Researcher: The target is NADH pyrophosphatase, with this sequence: MNRIRVIAICIFRNENKILVAEGFDPVKNQSFYRPLGGGIEFGEKSAETVKREIMEEIKAEVTNLDYLGTIENIFVFDGNMGHEIVQVYDGEFVKAHLYQQSEILGMEDDASKFKAVWKEIESFNAGVPLYPDGLQEMLIRLK

The starting minibinder is: SNYASEETAQKLARIIALLKRIASSKGELSAAESLEQFYNDAMAAGGVTLEQLEDFADDVEFNLEWLNDDGPDTKEARALLAEVRQ

The two are predicted to dock like this:
């Protein structure tokens, strides 16, 4: 059954770059990027979601959260339709040395591994997009 | 600020060397090199502070978990890490 997910993501800025994880859509044969975050749990405010998910995924404490807005994200991934309401935050790492790491190691709840990298906000395009759609435009406007 | 002892700093250097060897064998050297750079920067600034020590220990532990190796280098690194945390 198709469901609407509610998620929260956090933008970490490093000069003109943001922290993103790489994904791949095998049906589109296309790499893409998205910020870190995850599903909002029952009884949880979305700022709490950001802090919990970032700690779970990369073992990092987040501070100075600022709500940026909400994106309605309707998309196709791996041939399947997805629908998300995305709460978007700006935040900072407490550990300053994370801003010097070219790759930050991450782990999902299911123990699958990923890496997060710093990429320039303006480097994303239709060939290697930033998801959710509309996020790149939002971040450019908020400069 | 309070600094880690010279003995503890030597253990951290050994841990980093072990972590680099493990990571290199898996083609995953970047995070270990970043941690080495953080250590080198701390030493150049006069030593590893106690706050930095906790950060190093946490990062090492997560890196070892992420690499998911059970060889002798990992066992040594975990033993040294336990000493550092006392």
């Amino acid at each position: 059954m198709n469901r609407i997910r509610v998620i929260a993501i956090c933008i970490f800025r490093n000069e003109n770059k943001i922290l993103v994880a790489e994904g791949f859509d095998p049906v589109k044969n296309q790499s893409f990027y998205r910020p870190l975050g995850g599903g909002i749990e029952f009884g949880e405010k979305s700022a709490e979601t950001v802090k919990r998910e970032i700690m779970e995924e990369i073992k990092a404490e987040v501070t100075n959260l600022d709500y940026l807005g909400t994106i309605e994200n309707i998309f196709v991934f791996d041939g399947n339709m997805g629908h998300e309401i995305v709460q978007v935050y700006d935040g900072e790492f407490v550990k300053a040395h994370l801003y010097q790491q070219s790759e930050i190691l991450g782990m999902e709840d299911d123990a699958s591994k990923f890496k997060a990298v710093w990429k320039e906000i303006e480097s994303f395009n239709a060939g290697v997009p930033l998801y959710p759609d509309g996020l790149q435009e939002m971040l450019i406007r908020l400069k | 600020s309070n600094y880690a002892s010279e003995e503890t700093a030597q253990k951290l250097a050994r841990i980093i060397a072990l972590l680099k060897r493990i990571a290199s064998s898996k083609g995953e050297l970047s995070a270990a090199e970043s941690l080495e750079q953080f250590y080198n920067d701390a030493m150049a600034a006069g030593g590893v502070t106690l706050e930095q020590l906790e950060d190093f220990a946490d990062d090492v532990e997560f890196n070892l978990e992420w690499l998911n190796d059970d060889g002798p280098d990992t066992k040594e690194a975990r033993a040294l890490l336990a000493e550092v945390r006392q």

Modeller: Every structure and every effect on binding here comes from computational prediction, not measurement.

Researcher: What does E28K+F38L do to the binder?

Modeller: It is predicted to be severely damaging. The binder's E28 forms a salt bridge with target K115, and its F38 lies against target H97; the mutant has no reliable placement. Lysine at 28 could repel K115, but the two mutations' effects cannot be separated.

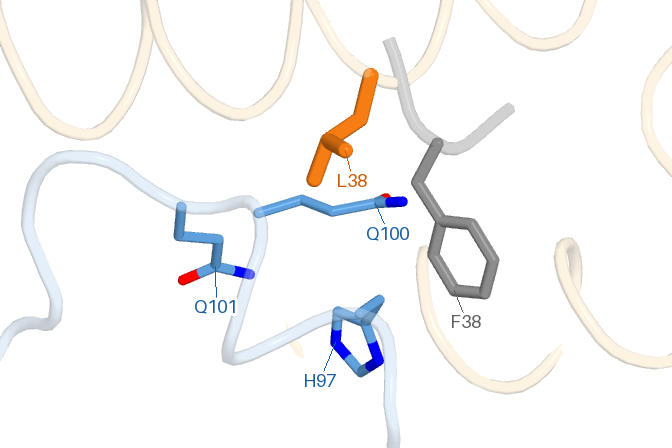
F38L near target H97, Q100 and Q101, with the old side chain gray, the new one orange and target residues blue. Throughout, dashed lines are the polar contacts of just the one model drawn; the text follows the consensus of the predictions, so the two can differ.

Researcher: And E28F+S30M, both in a binder loop?

Modeller: Predicted binding is much weaker, and the docking becomes uncertain. Besides E28's salt bridge, the original loop uses S30 to hydrogen-bond to target S102 and touch E103. Neither hydrophobic replacement suits those polar roles, though either could be responsible.

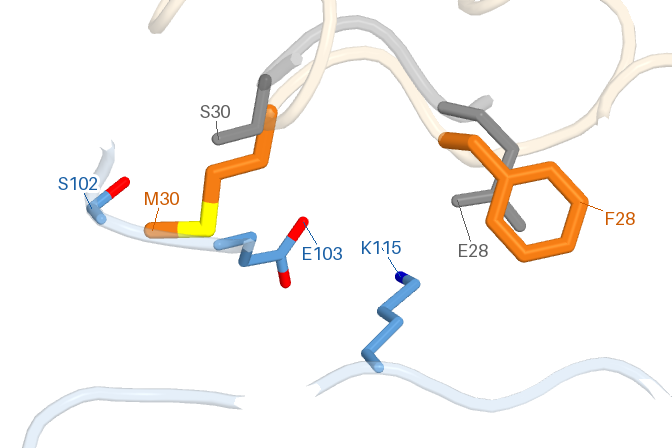
E28F+S30M with target S102, E103 and K115.

Researcher: How does E28W+E65Y fare?

Modeller: It is far less likely to bind, by the model, with no dependable bound arrangement. Aromatic rings replace the acid paired with target K115 and the helix 3 glutamate resting on target M107. Losing the salt bridge may matter, but neither mutation is isolated.

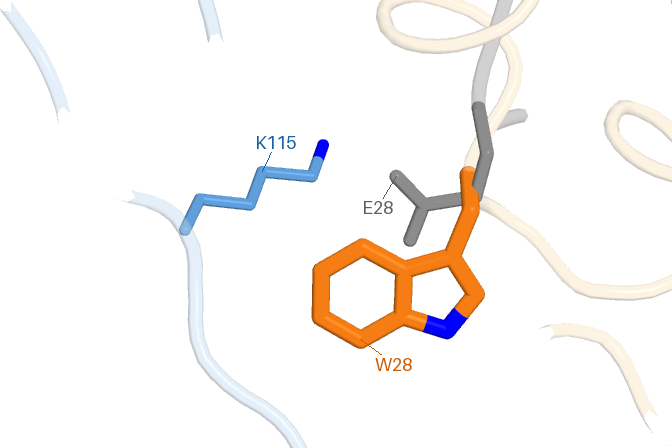
E28W beside target K115.

Researcher: What about R78K, in helix 4?

Modeller: It is predicted to be tolerated, with essentially no change. Neither side chain makes lasting contact with the target, and the positive charge is preserved. The starting design remains the running best.

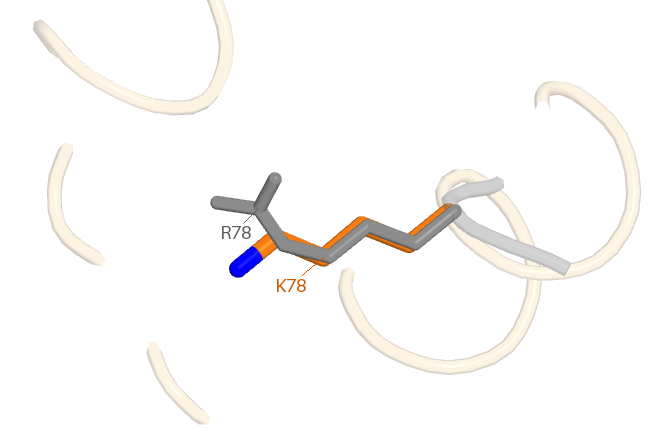
R78K, with no target residue near enough to draw.

Researcher: And A13K, in helix 1?

Modeller: Predicted binding is about the same. Position 13 stays off the interface as either residue. The binder's D55 loses touch with target H97, apparently at little cost, and the mutation is not kept.

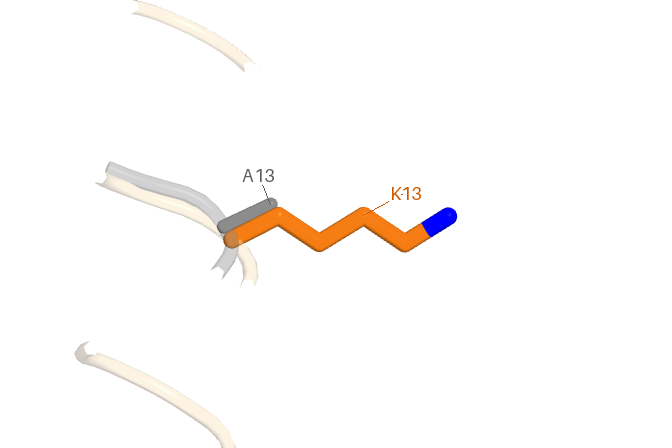
A13K, with no target residue in drawing range.

Researcher: What happens with A31K?

Modeller: The mutation is predicted to be very damaging. The binder's small loop residue A31 sits against target L105, and with lysine the complex is no longer modelled with confidence. A long, charged side chain probably fits poorly beside that hydrophobic leucine.

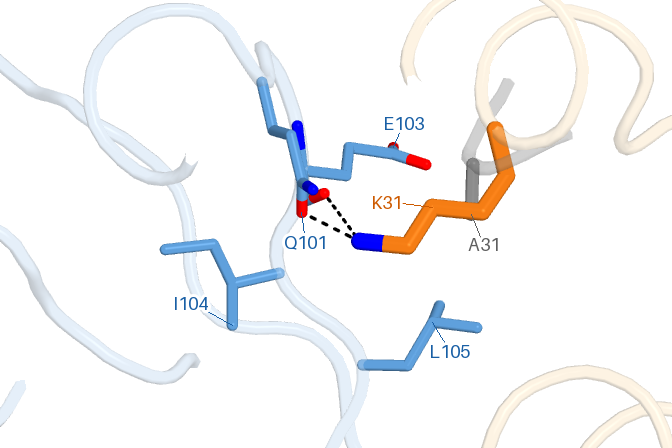
A31K among target Q101, E103, I104 and L105.

Researcher: What does F38Q do, in helix 2?

Modeller: It leaves predicted binding roughly unchanged. Glutamine rests against target H97 as phenylalanine does, although the binder's S34 loses contact with target Q101. An aromatic ring seems unnecessary here. The running best stays as it is.

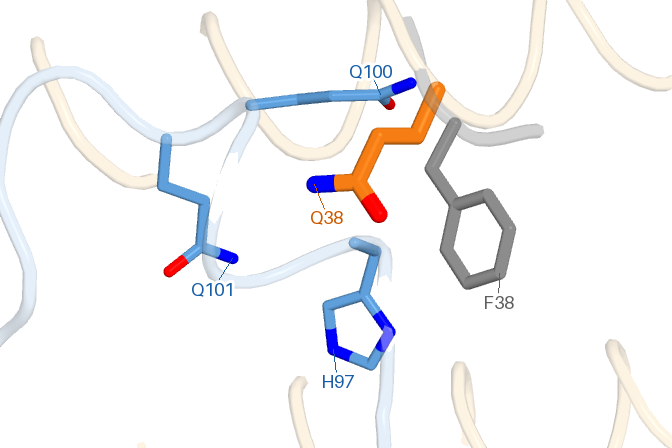
F38Q with target H97, Q100 and Q101.

Researcher: And F62A, in helix 3?

Modeller: Predicted binding is weaker. The binder's F62 covers a largely nonpolar patch formed by target I58, K59, L105, G106 and M107. With alanine the binder's position is uncertain, plausibly because a methyl group cannot fill the space the ring occupies.

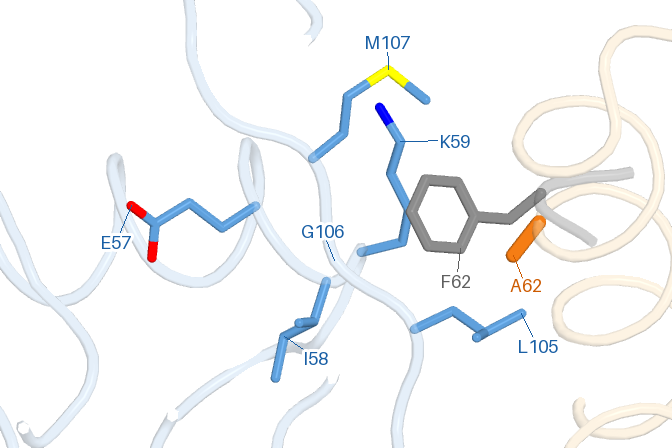
F62A against target E57, I58, K59, L105, G106 and M107.

Researcher: How about D58N?

Modeller: It is predicted to be tolerated, without gain. The binder's D58 only grazes target K95, and asparagine holds no persistent contact. This peripheral charge appears to contribute little, and the mutation is not adopted.

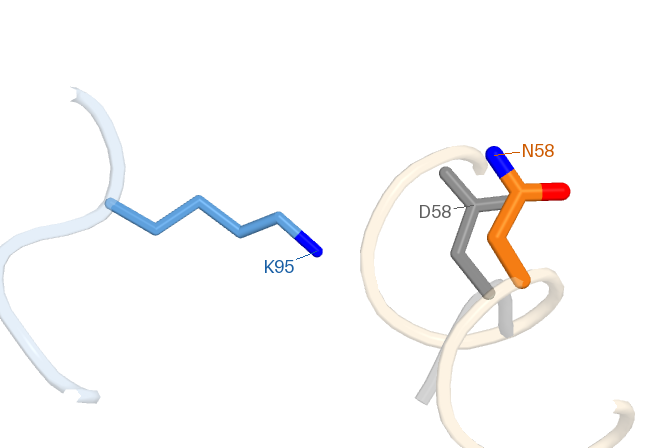
D58N near target K95.

Researcher: What does E28Y do on its own?

Modeller: The design is less likely to bind, by the model, and has no trustworthy docking. Tyrosine cannot supply the negative charge that pairs with target K115. This single mutation suggests that losing the acid also contributes in the earlier pairs involving position 28.

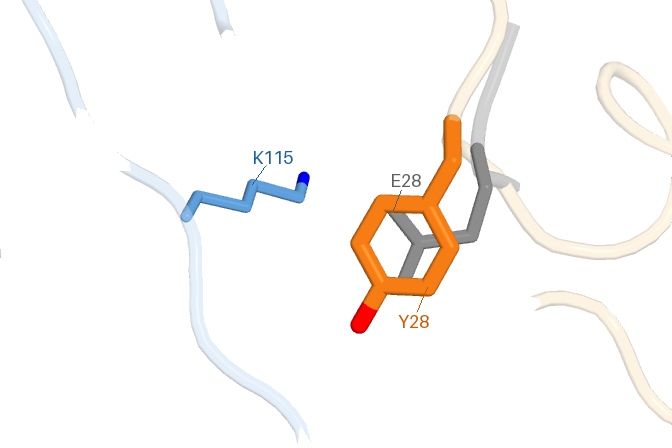
E28Y next to target K115.

Researcher: And S34Y+D59Y?

Modeller: Predicted binding is weaker. The binder's Y34 keeps serine's contact with target Q101 and also reaches H97. Y59 touches and hydrogen-bonds to Q101, but gives up aspartate's salt bridge with target K95 and hydrogen bond to H97. Binder F38 also leaves H97, and F62 leaves target I58. The new contacts apparently fail to repay these losses, though neither tyrosine can be singled out.

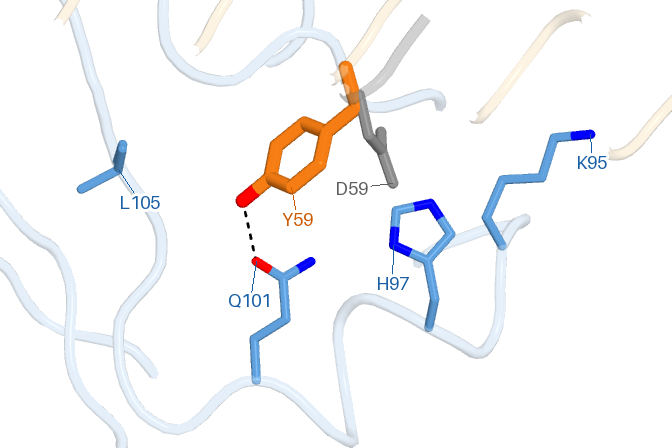
D59Y with target K95, H97, Q101 and L105.

Researcher: What about L67G?

Modeller: It is predicted to be strongly damaging, leaving the binding mode unresolved. The binder's L67 only brushes target K113, so direct contact hardly explains this. Glycine may destabilize helix 3 beside W66, whose contacts include target L105, M107 and K115.

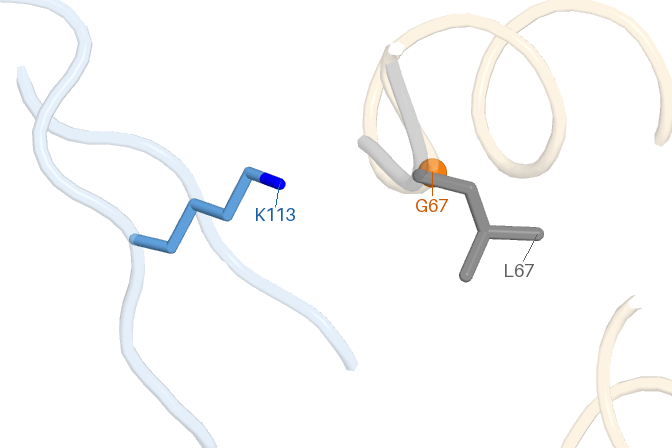
L67G near target K113.

Researcher: How does D55E+F62A compare?

Modeller: Predicted binding is far weaker, and no convincing complex emerges. The binder loses its ring over the patch around target L105, while D55, which lies against target K95 and H97, gains a methylene group. The drop exceeds that of F62A alone, suggesting that the longer acid adds a cost in this background.

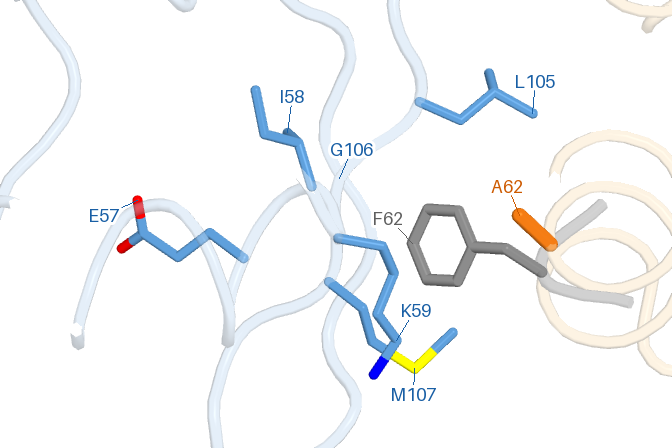
F62A with target E57, I58, K59, L105, G106 and M107.

Researcher: And L35I, in helix 2?

Modeller: It is predicted to be advantageous and becomes the running best. Neither residue consistently touches the target, and the binder's A31 loses contact with target L105, so the contacts do not explain the gain. Isoleucine's branching might adjust the binder's internal packing.

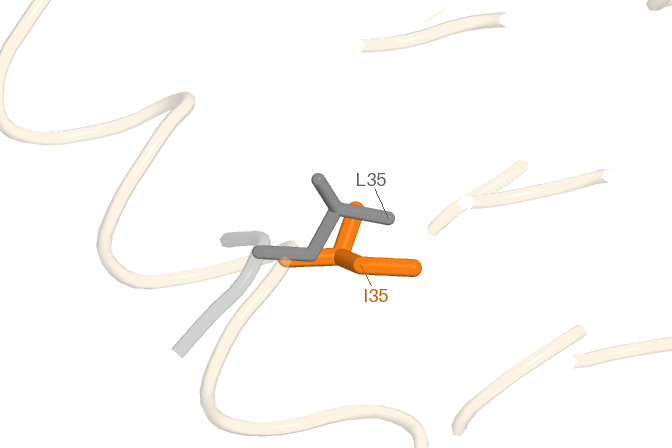
L35I, with no target residue close enough to show.

Researcher: What does F38R do on top of L35I?

Modeller: The design is more likely to bind, by the model, so F38R joins the running best. Arginine still lies against target H97. In the binder's loop, A31 regains target L105, S30 switches its hydrogen bond from target E103 to S102, and E28 comes near the like-charged E103. Binder D59 loses its hydrogen bond to H97. Since glutamine is neutral in effect here, polarity alone seems insufficient; arginine's reach or charge may help, but these mixed changes give no clear cause.

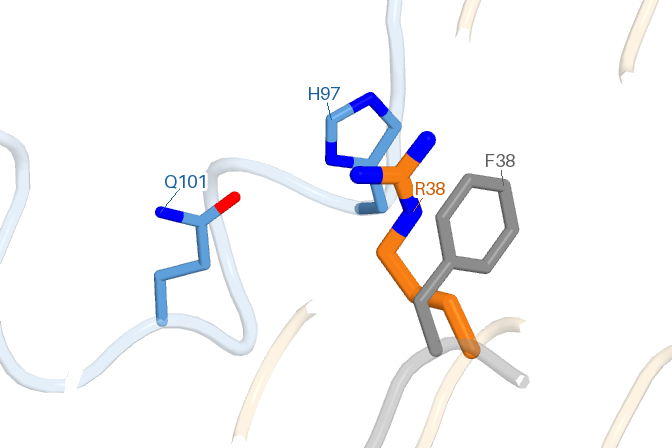
F38R beside target H97 and Q101.

Researcher: And adding V60I+N63R, in helix 3?

Modeller: Predicted binding is stronger, and both are carried forward. The binder's N63 only skims target L105, whereas R63 hydrogen-bonds to target Q101. Position 60 stays off the interface. Binder E33 now meets Q101 and hydrogen-bonds to the backbone of target S102, while S30 moves its hydrogen bond back to E103. E28 is no longer close to E103's like charge, and A31 leaves L105. The added polar bonds may explain the gain, but neither mutation can take sole credit.

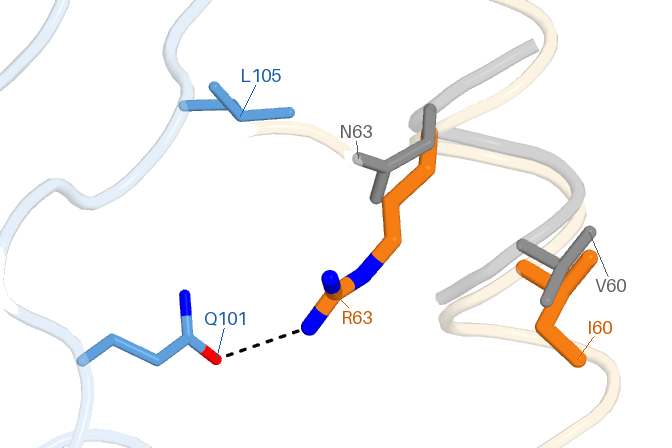
V60I+N63R with target Q101 and L105.

Researcher: What does F62S do in that background?

Modeller: It is predicted to be highly damaging and is not kept. Where the binder's ring spans the hydrophobic patch, serine only just reaches target K59. Binder S30 no longer rests against target E103, and E33 loses its contact with Q101 and its bond to the S102 backbone. As with alanine, a small side chain probably leaves the patch unfilled.

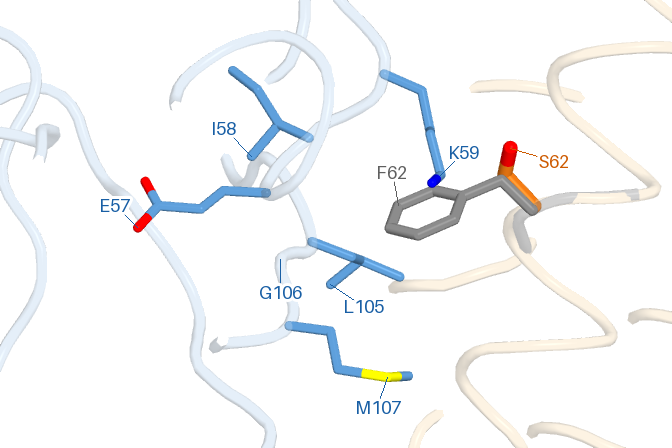
F62S facing target E57, I58, K59, L105, G106 and M107.

Researcher: Which design is best overall?

Modeller: The one carrying L35I+F38R+V60I+N63R. Its predicted binding is much stronger than the starting design's, and its interface is modelled with confidence. Its sequence is: SNYASEETAQKLARIIALLKRIASSKGELSAAESIEQRYNDAMAAGGVTLEQLEDFADDIEFRLEWLNDDGPDTKEARALLAEVRQ

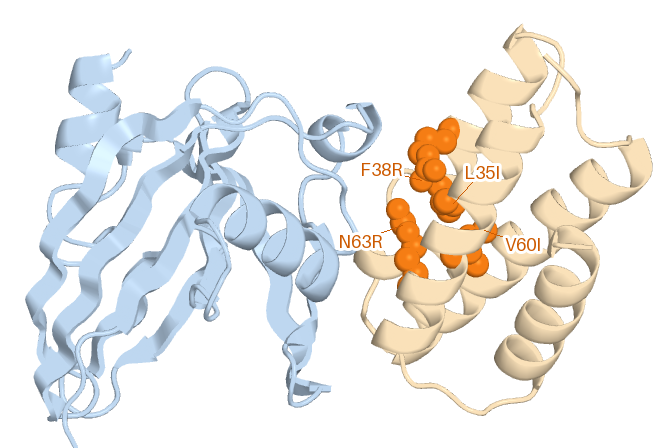
The whole final complex, with the target pale blue, the binder pale orange and side chains that differ from the start as orange spheres.

Researcher: What does this target want from a binder?

Modeller: The predictions favor a large hydrophobic side chain at binder position 62, with phenylalanine covering target I58, K59 and L105 to M107. Beside it, W66 lies on target L105 to M107, K113 and K115 and hydrogen-bonds to the backbone of G106, although no mutation tests it.

Around that core, they favor polar partners: an acid at 28 for target K115, and aspartate at 55, which pairs with target K95 in the final design. The binder's S30 and E33 hydrogen-bond to the target loop at S102 and E103. Arginine is favored at 38 against target H97 and, together with I60, at 63 beside target Q101. Isoleucine at 35 appears to help indirectly.

The predictions argue against shrinking F62, removing the acid at 28, placing lysine at 31 or glycine at 67, and putting tyrosines at both 34 and 59.